# Side-chain chemistry at an antibody interface with protocadherin gamma-C4

The cadherin domain of human protocadherin gamma-C4 poses a mixed chemical problem. Its strands and loops place positively charged side chains beside aromatic rings, aliphatic patches and exposed backbone. An antibody Fv must cover the nonpolar surfaces while compensating any polar groups that it cuts off from water.

Target sequence: PGSLCPQALPPSVGAGHLITKVTAVDLDSGYNAWVSYQLLEAPDPSLFAVSRYAGEVRTAVPIPADLPPQKLVIVVKDSGSPPLSTSVTLLVSLEEDTHPVVPDL

Starting Fv: VH: QVQLVQSGAEVKKPGASVKVSCKGSGYTFSLYDIHWVRQAPGQRLEWIGEIDPLDGIIKYNQKFKGRVTLTVDISASTAYMELSSLRSEDTAVYYCARDQFLEVILVLIWGQGTLVTVSS VL: DVVMTQSPLSLPVTPGEPASISCRSSQSLLNFYGTSDLNWYLQKPGQSPQLLIYGASNRFSGVPDRFSGSGSGTDFTLKISRVEAEDVGVYYCMQDYYFLPTFGQGTKVEIK

In silico complex, binder last:
Amino acid sequence: PGSLCPQALPPSVGAGHLITKVTAVDLDSGYNAWVSYQLLEAPDPSLFAVSRYAGEVRTAVPIPADLPPQKLVIVVKDSGSPPLSTSVTLLVSLEEDTHPVVPDL
Amino acid sequence: QVQLVQSGAEVKKPGASVKVSCKGSGYTFSLYDIHWVRQAPGQRLEWIGEIDPLDGIIKYNQKFKGRVTLTVDISASTAYMELSSLRSEDTAVYYCARDQFLEVILVLIWGQGTLVTVSS
Amino acid sequence: DVVMTQSPLSLPVTPGEPASISCRSSQSLLNFYGTSDLNWYLQKPGQSPQLLIYGASNRFSGVPDRFSGSGSGTDFTLKISRVEAEDVGVYYCMQDYYFLPTFGQGTKVEIK
């Protein structure tokens, strides 16, 4: 709850791959009726798409094999007047191709 | 490059329906909402609604709820807007647009527009 | 609904001279992160609207330096430092901070 959410991508992932789904319950904030989601920050925002009302975070294009870790900030905005907002942070990184079991760092 | 191509102009009588198509290319169609906006002569641009192609979630301007139907065909990369029970005041240019966010700001990438004329 | 009010609605201009368009919103567009959710579009004759400025002051890629946006909250301005013949068309401000997205009336810029 509220901590950084690490997400791993397989290598050679294409466009449209579901990374995760952000929901209002996971954000632990007060909402009025419905909420919308949008990508606030990313090192390369062209690589990602966030569905506006479902909160699904997906790859927008095929992901480069050498992509450095991506820190994504997703804004959640309610339908109030004025709207209230909060954010969640995702860390997206590629899985390594070597594939041995790696001890915890 | 992102491109939205709409169907051609239509002439309709009052009481009929019209269905405007909007074909997207240059991007993964299912990942971005399609918005519909119209402009009647001498009037403001007026937002009609939006549809998420993948999950089917739709938001409408309540002014049009009950008369407008938004649908998509993902395999054809095409969105549709159908407006029923047409009146003369529905004469307008109808635009589709794909959303995009720039630094939390929603912006629209517009199709070329479709003139719908409603006359008796 | 948030009402967007543009001024003037008609703006005859002389090429080479500056031009200025005002947009006022009925409610503040300043979000929690300190940005104003206000965009400017230009619709050239026979074309669809195209983005000029987003977030009140950010010039979209490919838009000439003569276009600039300013303002925050409720009062916004689009300026053209030296109008060129290709700048004719209708300029719209738009907000999407509040649901329902709304547009200004448009300002028709034409060569006098």

Binder residues are labelled VH or VL, and numbering runs sequentially along each chain. Each mutant is compared with the template, meaning the best design so far. All structures and outcomes here are computed, and none has been confirmed by experiment.

## 1. VL Y97L

In this binder, VL Y97L is predicted to reduce binding sharply. The CDR-L3 tyrosine lies against target K77 and P83 and makes a backbone hydrogen bond to K77. The mutant cannot be placed reliably. Since leucine keeps the same backbone groups, the loss probably involves the broad ring, which suits a proline and the hydrocarbon stem of a lysine.

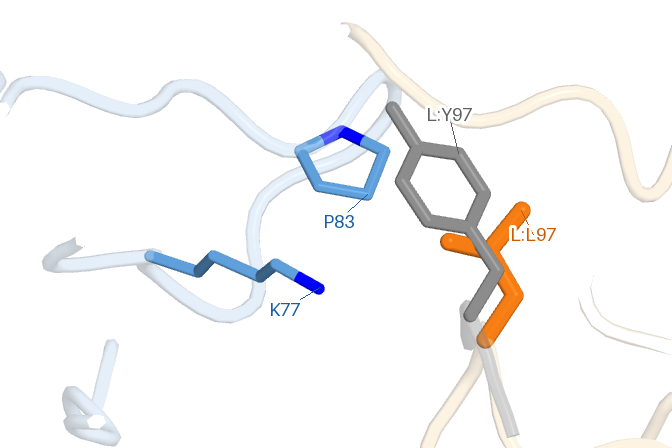
VL Y97L near target K77 and P83, with the old side chain gray, the new one orange and target residues blue. Throughout, dashed lines are the polar contacts of just the one model drawn; some don't hold up in repeat predictions, and the text doesn't count them.

## 2. VH H35N

Predicted binding after VH H35N is worse than that of the template. This CDR-H1 histidine only grazes target R52, and the mutant's pose is uncertain. So slight a contact does not explain the loss, though histidine may help support the neighbouring loops.

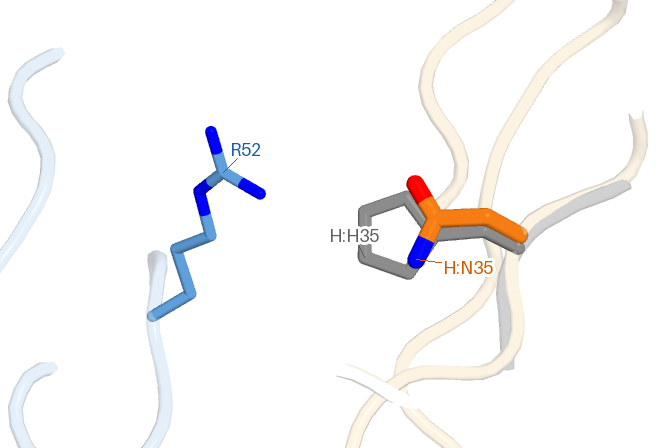
VH H35N beside target R52.

## 3. VL Y33N

The VL Y33N mutant shows a large loss of predicted affinity. In CDR-L1, the tyrosine covers target L40 and V75, a nonpolar patch on the strands. With asparagine, no dependable pose emerges. Its amide may be poorly suited to that patch, which does not establish that the ring itself is required.

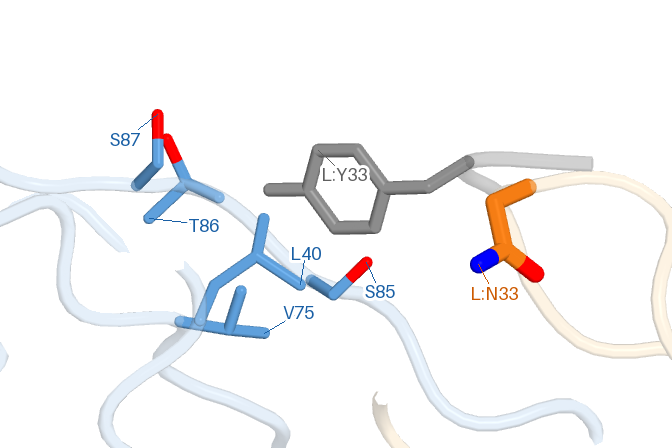
VL Y33N with target L40, V75, S85, T86 and S87.

## 4. VH L31D

For VH L31D, the computed call is far worse. The CDR-H1 leucine nestles against target G16, R58 and A60, whereas the mutant has no well-defined placement. An acid near arginine can look attractive, but this spot probably rewards nonpolar contact, and stripping water from a carboxylate is costly.

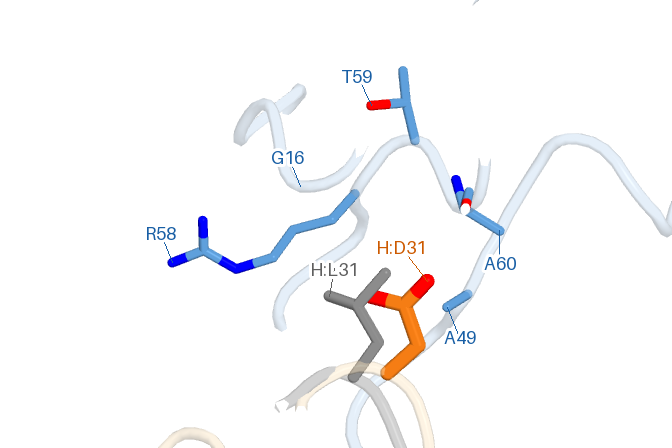
VH L31D laid onto the template's pose, with target G16, A49, R58, T59 and A60.

## 5. VH L106I

The change VH L106I loosens the binder's predicted hold on the target. This CDR-H3 leucine makes only marginal contact with target R52, and the mutant's position is unresolved. The contacts offer little explanation. Isoleucine branches closer to the backbone, which might disturb the loop's shape.

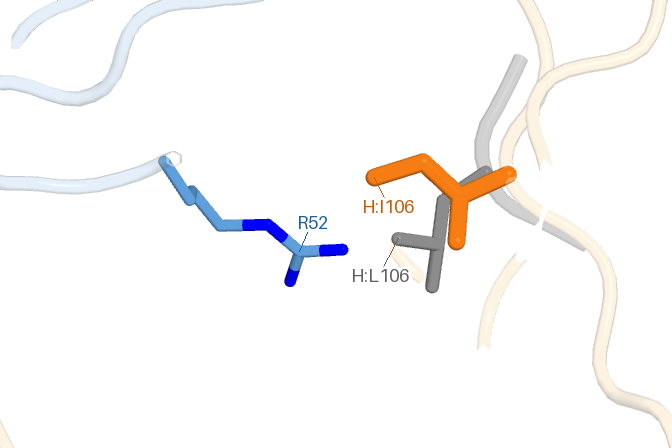
VH L106I beside target R52.

## 6. VH Y32I

With VH Y32I, the direction of predicted binding is downward. The CDR-H1 tyrosine rests on target A49, and the isoleucine mutant yields no trustworthy pose. Hydrophobicity alone seems insufficient: a flat ring may cover the small alanine better than a short, branched chain can.

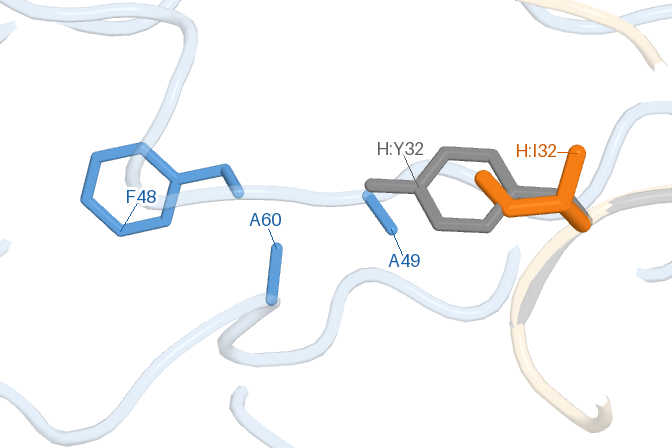
VH Y32I with target F48, A49 and A60.

## 7. VH V104N

In this binder, VH V104N reduces predicted binding. The CDR-H3 valine touches target L40 and forms a backbone hydrogen bond to target Q38. The mutant's contacts cannot be assigned with confidence. In this template, an amide may fail to repay the loss of nonpolar surface.

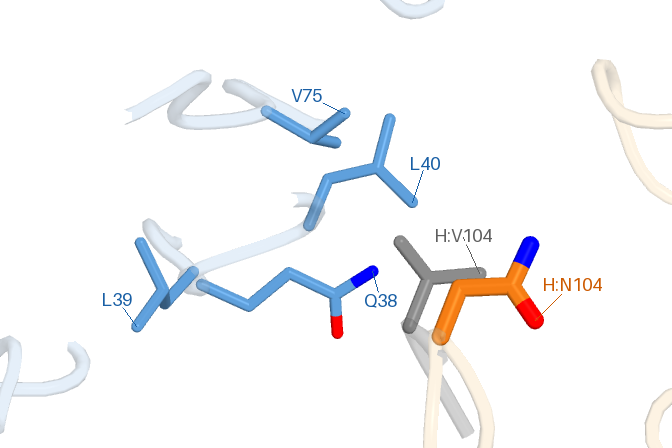
VH V104N with target Q38, L39, L40 and V75.

## 8. VL Q27D

Predicted binding after VL Q27D is on par with that of the template. Neither residue at this CDR-L1 position keeps a stable contact with the target, so the added charge probably stays in water. The starting Fv remains the template.

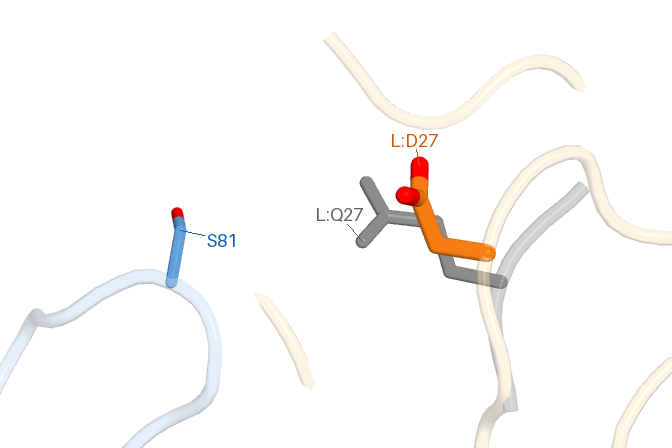
VL Q27D and target S81.

## 9. VH D33N

The VH D33N mutant gains predicted affinity. The CDR-H1 aspartate only brushes target R52 and Y53, while asparagine settles against R52. Elsewhere, VH I57 loses contact with target A54, and VH V104 loses its backbone hydrogen bond to target Q38.

Target R52 already has a salt bridge with VL D96 and forms none with VH D33. A neutral group of similar size may therefore be cheaper to bury beside it. This mutant becomes the template.

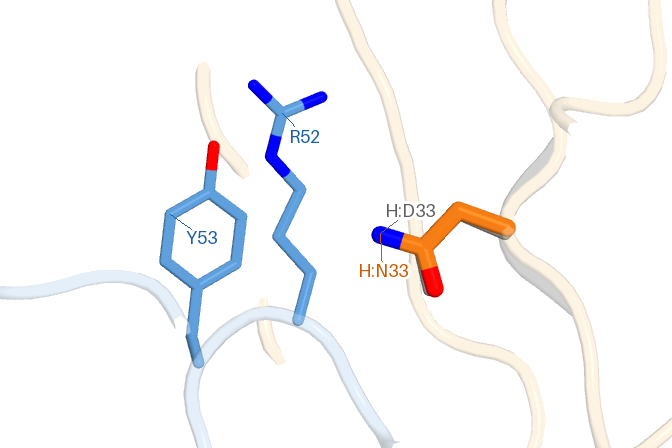
VH D33N with target R52 and Y53.

## 10. VL Y97I

For VL Y97I, the predicted verdict is far worse. Tyrosine's contacts with target K77 and P83 give way to an uncertain pose. Both leucine and isoleucine fare badly here, suggesting that aliphatic bulk cannot replace tyrosine's reach and flat face.

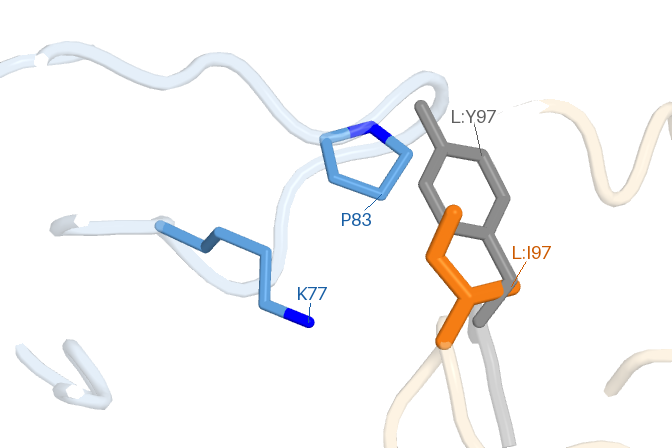
VL Y97I with target K77 and P83.

## 11. VH L31D

Made in the template carrying VH N33, the change VH L31D leaves the predicted hold much looser. Leucine here contacts target A49, R58 and A60, and the aspartate mutant again lacks a reliable placement. The same result in both backgrounds strengthens the case for a nonpolar side chain.

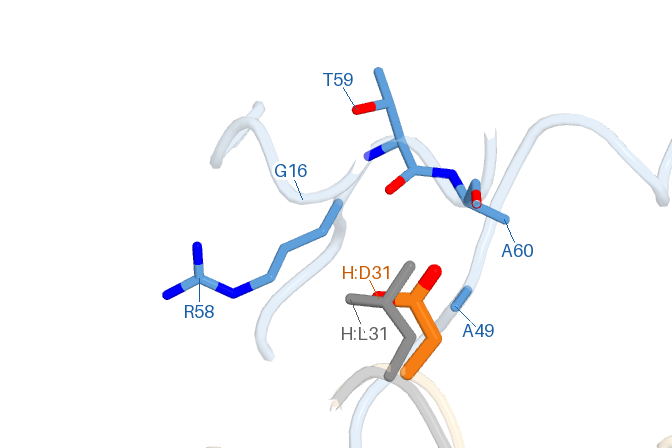
VH L31D overlaid on the template's pose, with target G16, A49, R58, T59 and A60.

## 12. VH V104N

With VH V104N in the current template, predicted binding moves in neither direction. Valine now contacts just target L40. Asparagine keeps that contact and adds a hydrogen bond to target Q38. VH D55 and I57 also gain contact with target A54, with D55 hydrogen bonding to its backbone.

Extra contacts need not bring a net benefit, and valine stays. The contrast with mutant 7 suggests that this substitution's cost depends on its background, which differs only at VH 33.

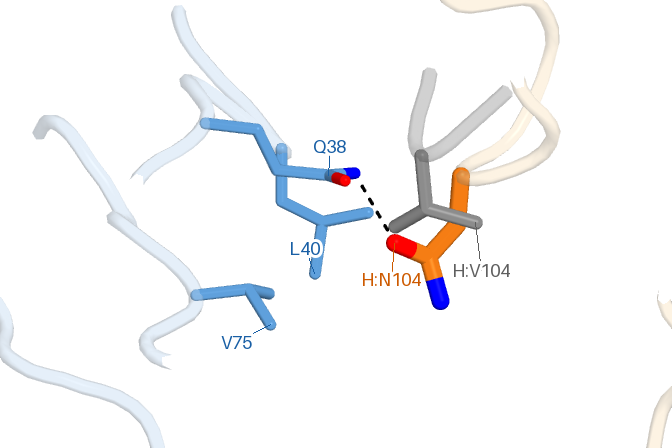
VH V104N with target Q38, L40 and V75.

## 13. VL F99M

In this binder, VL F99M does not appreciably alter predicted binding. The CDR-L3 phenylalanine leans on target W34. Methionine keeps that contact and reaches target S79, while VL Q27 gains a hydrogen bond to target S81. A flexible nonpolar chain apparently serves about as well as a ring, and the template keeps phenylalanine.

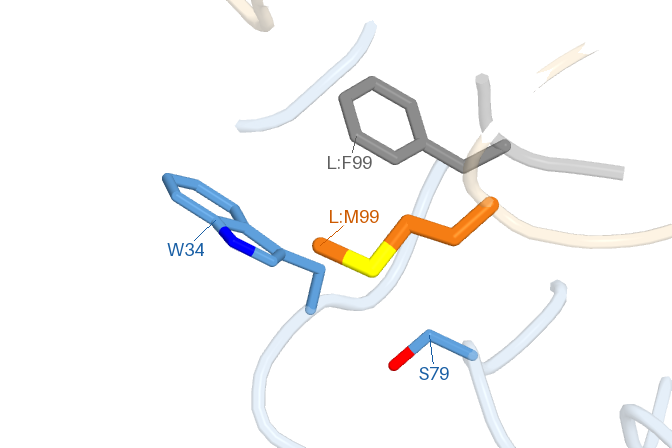
VL F99M with target W34 and S79.

## 14. VH N33W

Predicted binding after VH N33W is far worse than that of the template. Asparagine fits against target R52, but the tryptophan mutant finds no convincing pose. Although aromatic rings often stack on arginine, an indole may be too large for this space.

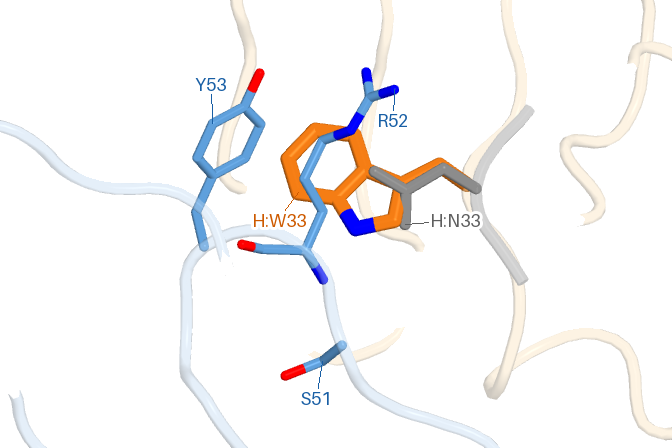
VH N33W with target S51, R52 and Y53.

## 15. VH N33F

The VH N33F mutant suffers a large loss of predicted affinity. Asparagine's contact with target R52 is again replaced by an uncertain arrangement. With both aromatics disfavored and asparagine ahead of aspartate, the position appears to prefer a compact, neutral, polar group.

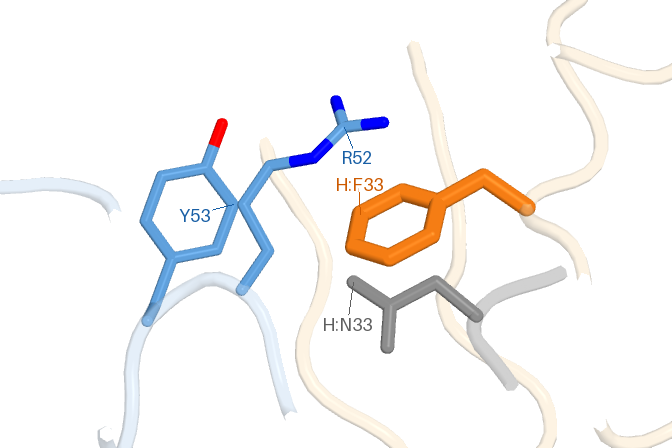
VH N33F with target R52 and Y53.

## 16. VL Y33S

For VL Y33S, the computed call is no real difference. Tyrosine's contacts with target L40 and V75 disappear, and serine makes no lasting ones. The ring thus seems dispensable in this template, although it is retained. The contacts do not explain why asparagine fares so much worse in mutant 3, where both the side chain and the background differ.

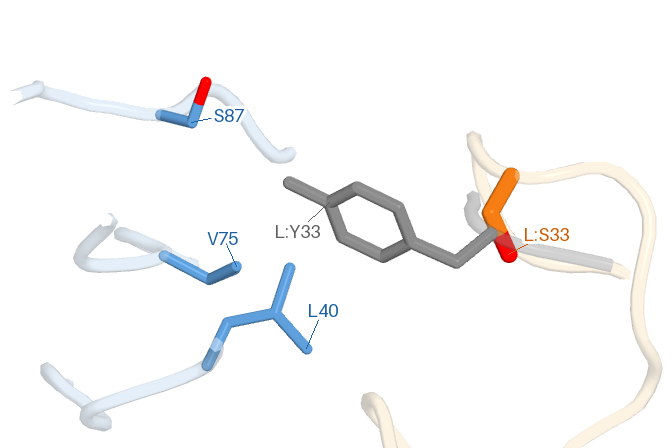
VL Y33S with target L40, V75 and S87.

## 17. VH D99Q

The change VH D99Q tightens the binder's predicted hold. The CDR-H3 aspartate scarcely reaches target R52, whereas glutamine lies against it. Nearby, VH F101 shifts from target Q38 to target P45 and S46, and VH L102 also meets P45.

As at VH 33, an amide outperforms an acid beside this arginine. Longer reach, loss of charge or the loop's adjustment could each contribute. The substitution joins VH D33N in the template.

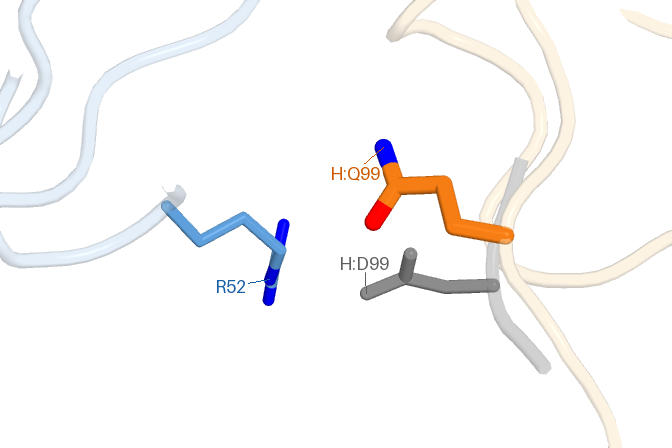
VH D99Q beside target R52.

## 18. VH V104G

With VH V104G, predicted binding moves upward. Valine by now only skims target L40, while glycine forms a backbone-to-backbone hydrogen bond with target L39. VH F101 leaves target P45 and S46 for Q38 and R52, and VH L102 releases P45.

Glycine's small size and flexibility probably let CDR-H3 approach the target strand closely enough to pair with it. This substitution is carried forward.

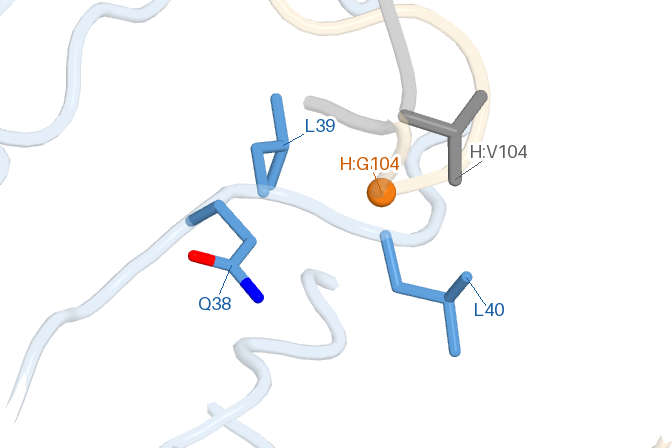
VH V104G with target Q38, L39 and L40.

## What the predictions favor at this site

The best design combines VH D33N, D99Q and V104G. Its predicted binding is far better than that of the starting Fv, and its interface is modelled with confidence.

Final Fv: VH: QVQLVQSGAEVKKPGASVKVSCKGSGYTFSLYNIHWVRQAPGQRLEWIGEIDPLDGIIKYNQKFKGRVTLTVDISASTAYMELSSLRSEDTAVYYCARQQFLEGILVLIWGQGTLVTVSS VL: DVVMTQSPLSLPVTPGEPASISCRSSQSLLNFYGTSDLNWYLQKPGQSPQLLIYGASNRFSGVPDRFSGSGSGTDFTLKISRVEAEDVGVYYCMQDYYFLPTFGQGTKVEIK

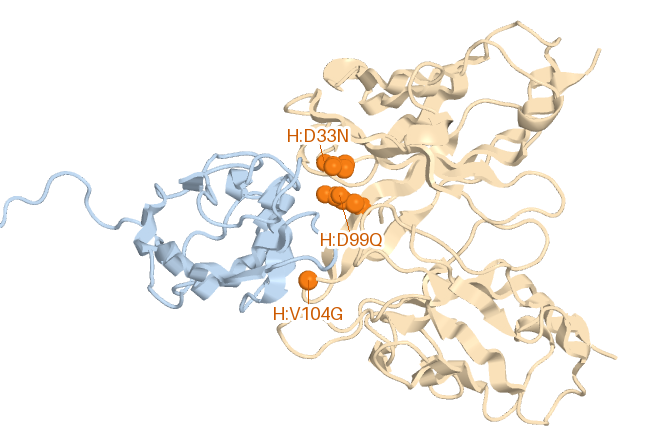
The final complex, with the target pale blue, the binder pale orange and side chains that differ from the start as orange spheres.

Around target R52, the predictions favor acids that form salt bridges, here VH E50 and VL D96, accompanied by neutral amides at VH 33 and 99. Beside target L39, they favor glycine at VH 104, at least with those amides present.

The clearest packing preferences are leucine at VH 31 against target R58 and A60, tyrosine at VH 32 over target A49, and tyrosine at VL 97 by target K77 and P83. VH H35 and L106 are also worth keeping. CDR-H2 contacts around target Y53 and VL Y98 on the target's S81–P83 loop extend the interface, though no mutant tests them. VL 27 tolerates aspartate, VL 99 methionine and VL 33 serine.

The predictions argue against aspartate at VH 31, aromatic bulk at VH 33, branched aliphatic replacements at VH 32 or VL 97 and, in the starting background, asparagine at VL 33. They also suggest that a nearby arginine is not enough reason to choose an acid: where no salt bridge forms, a well-fitting neutral side chain is favored.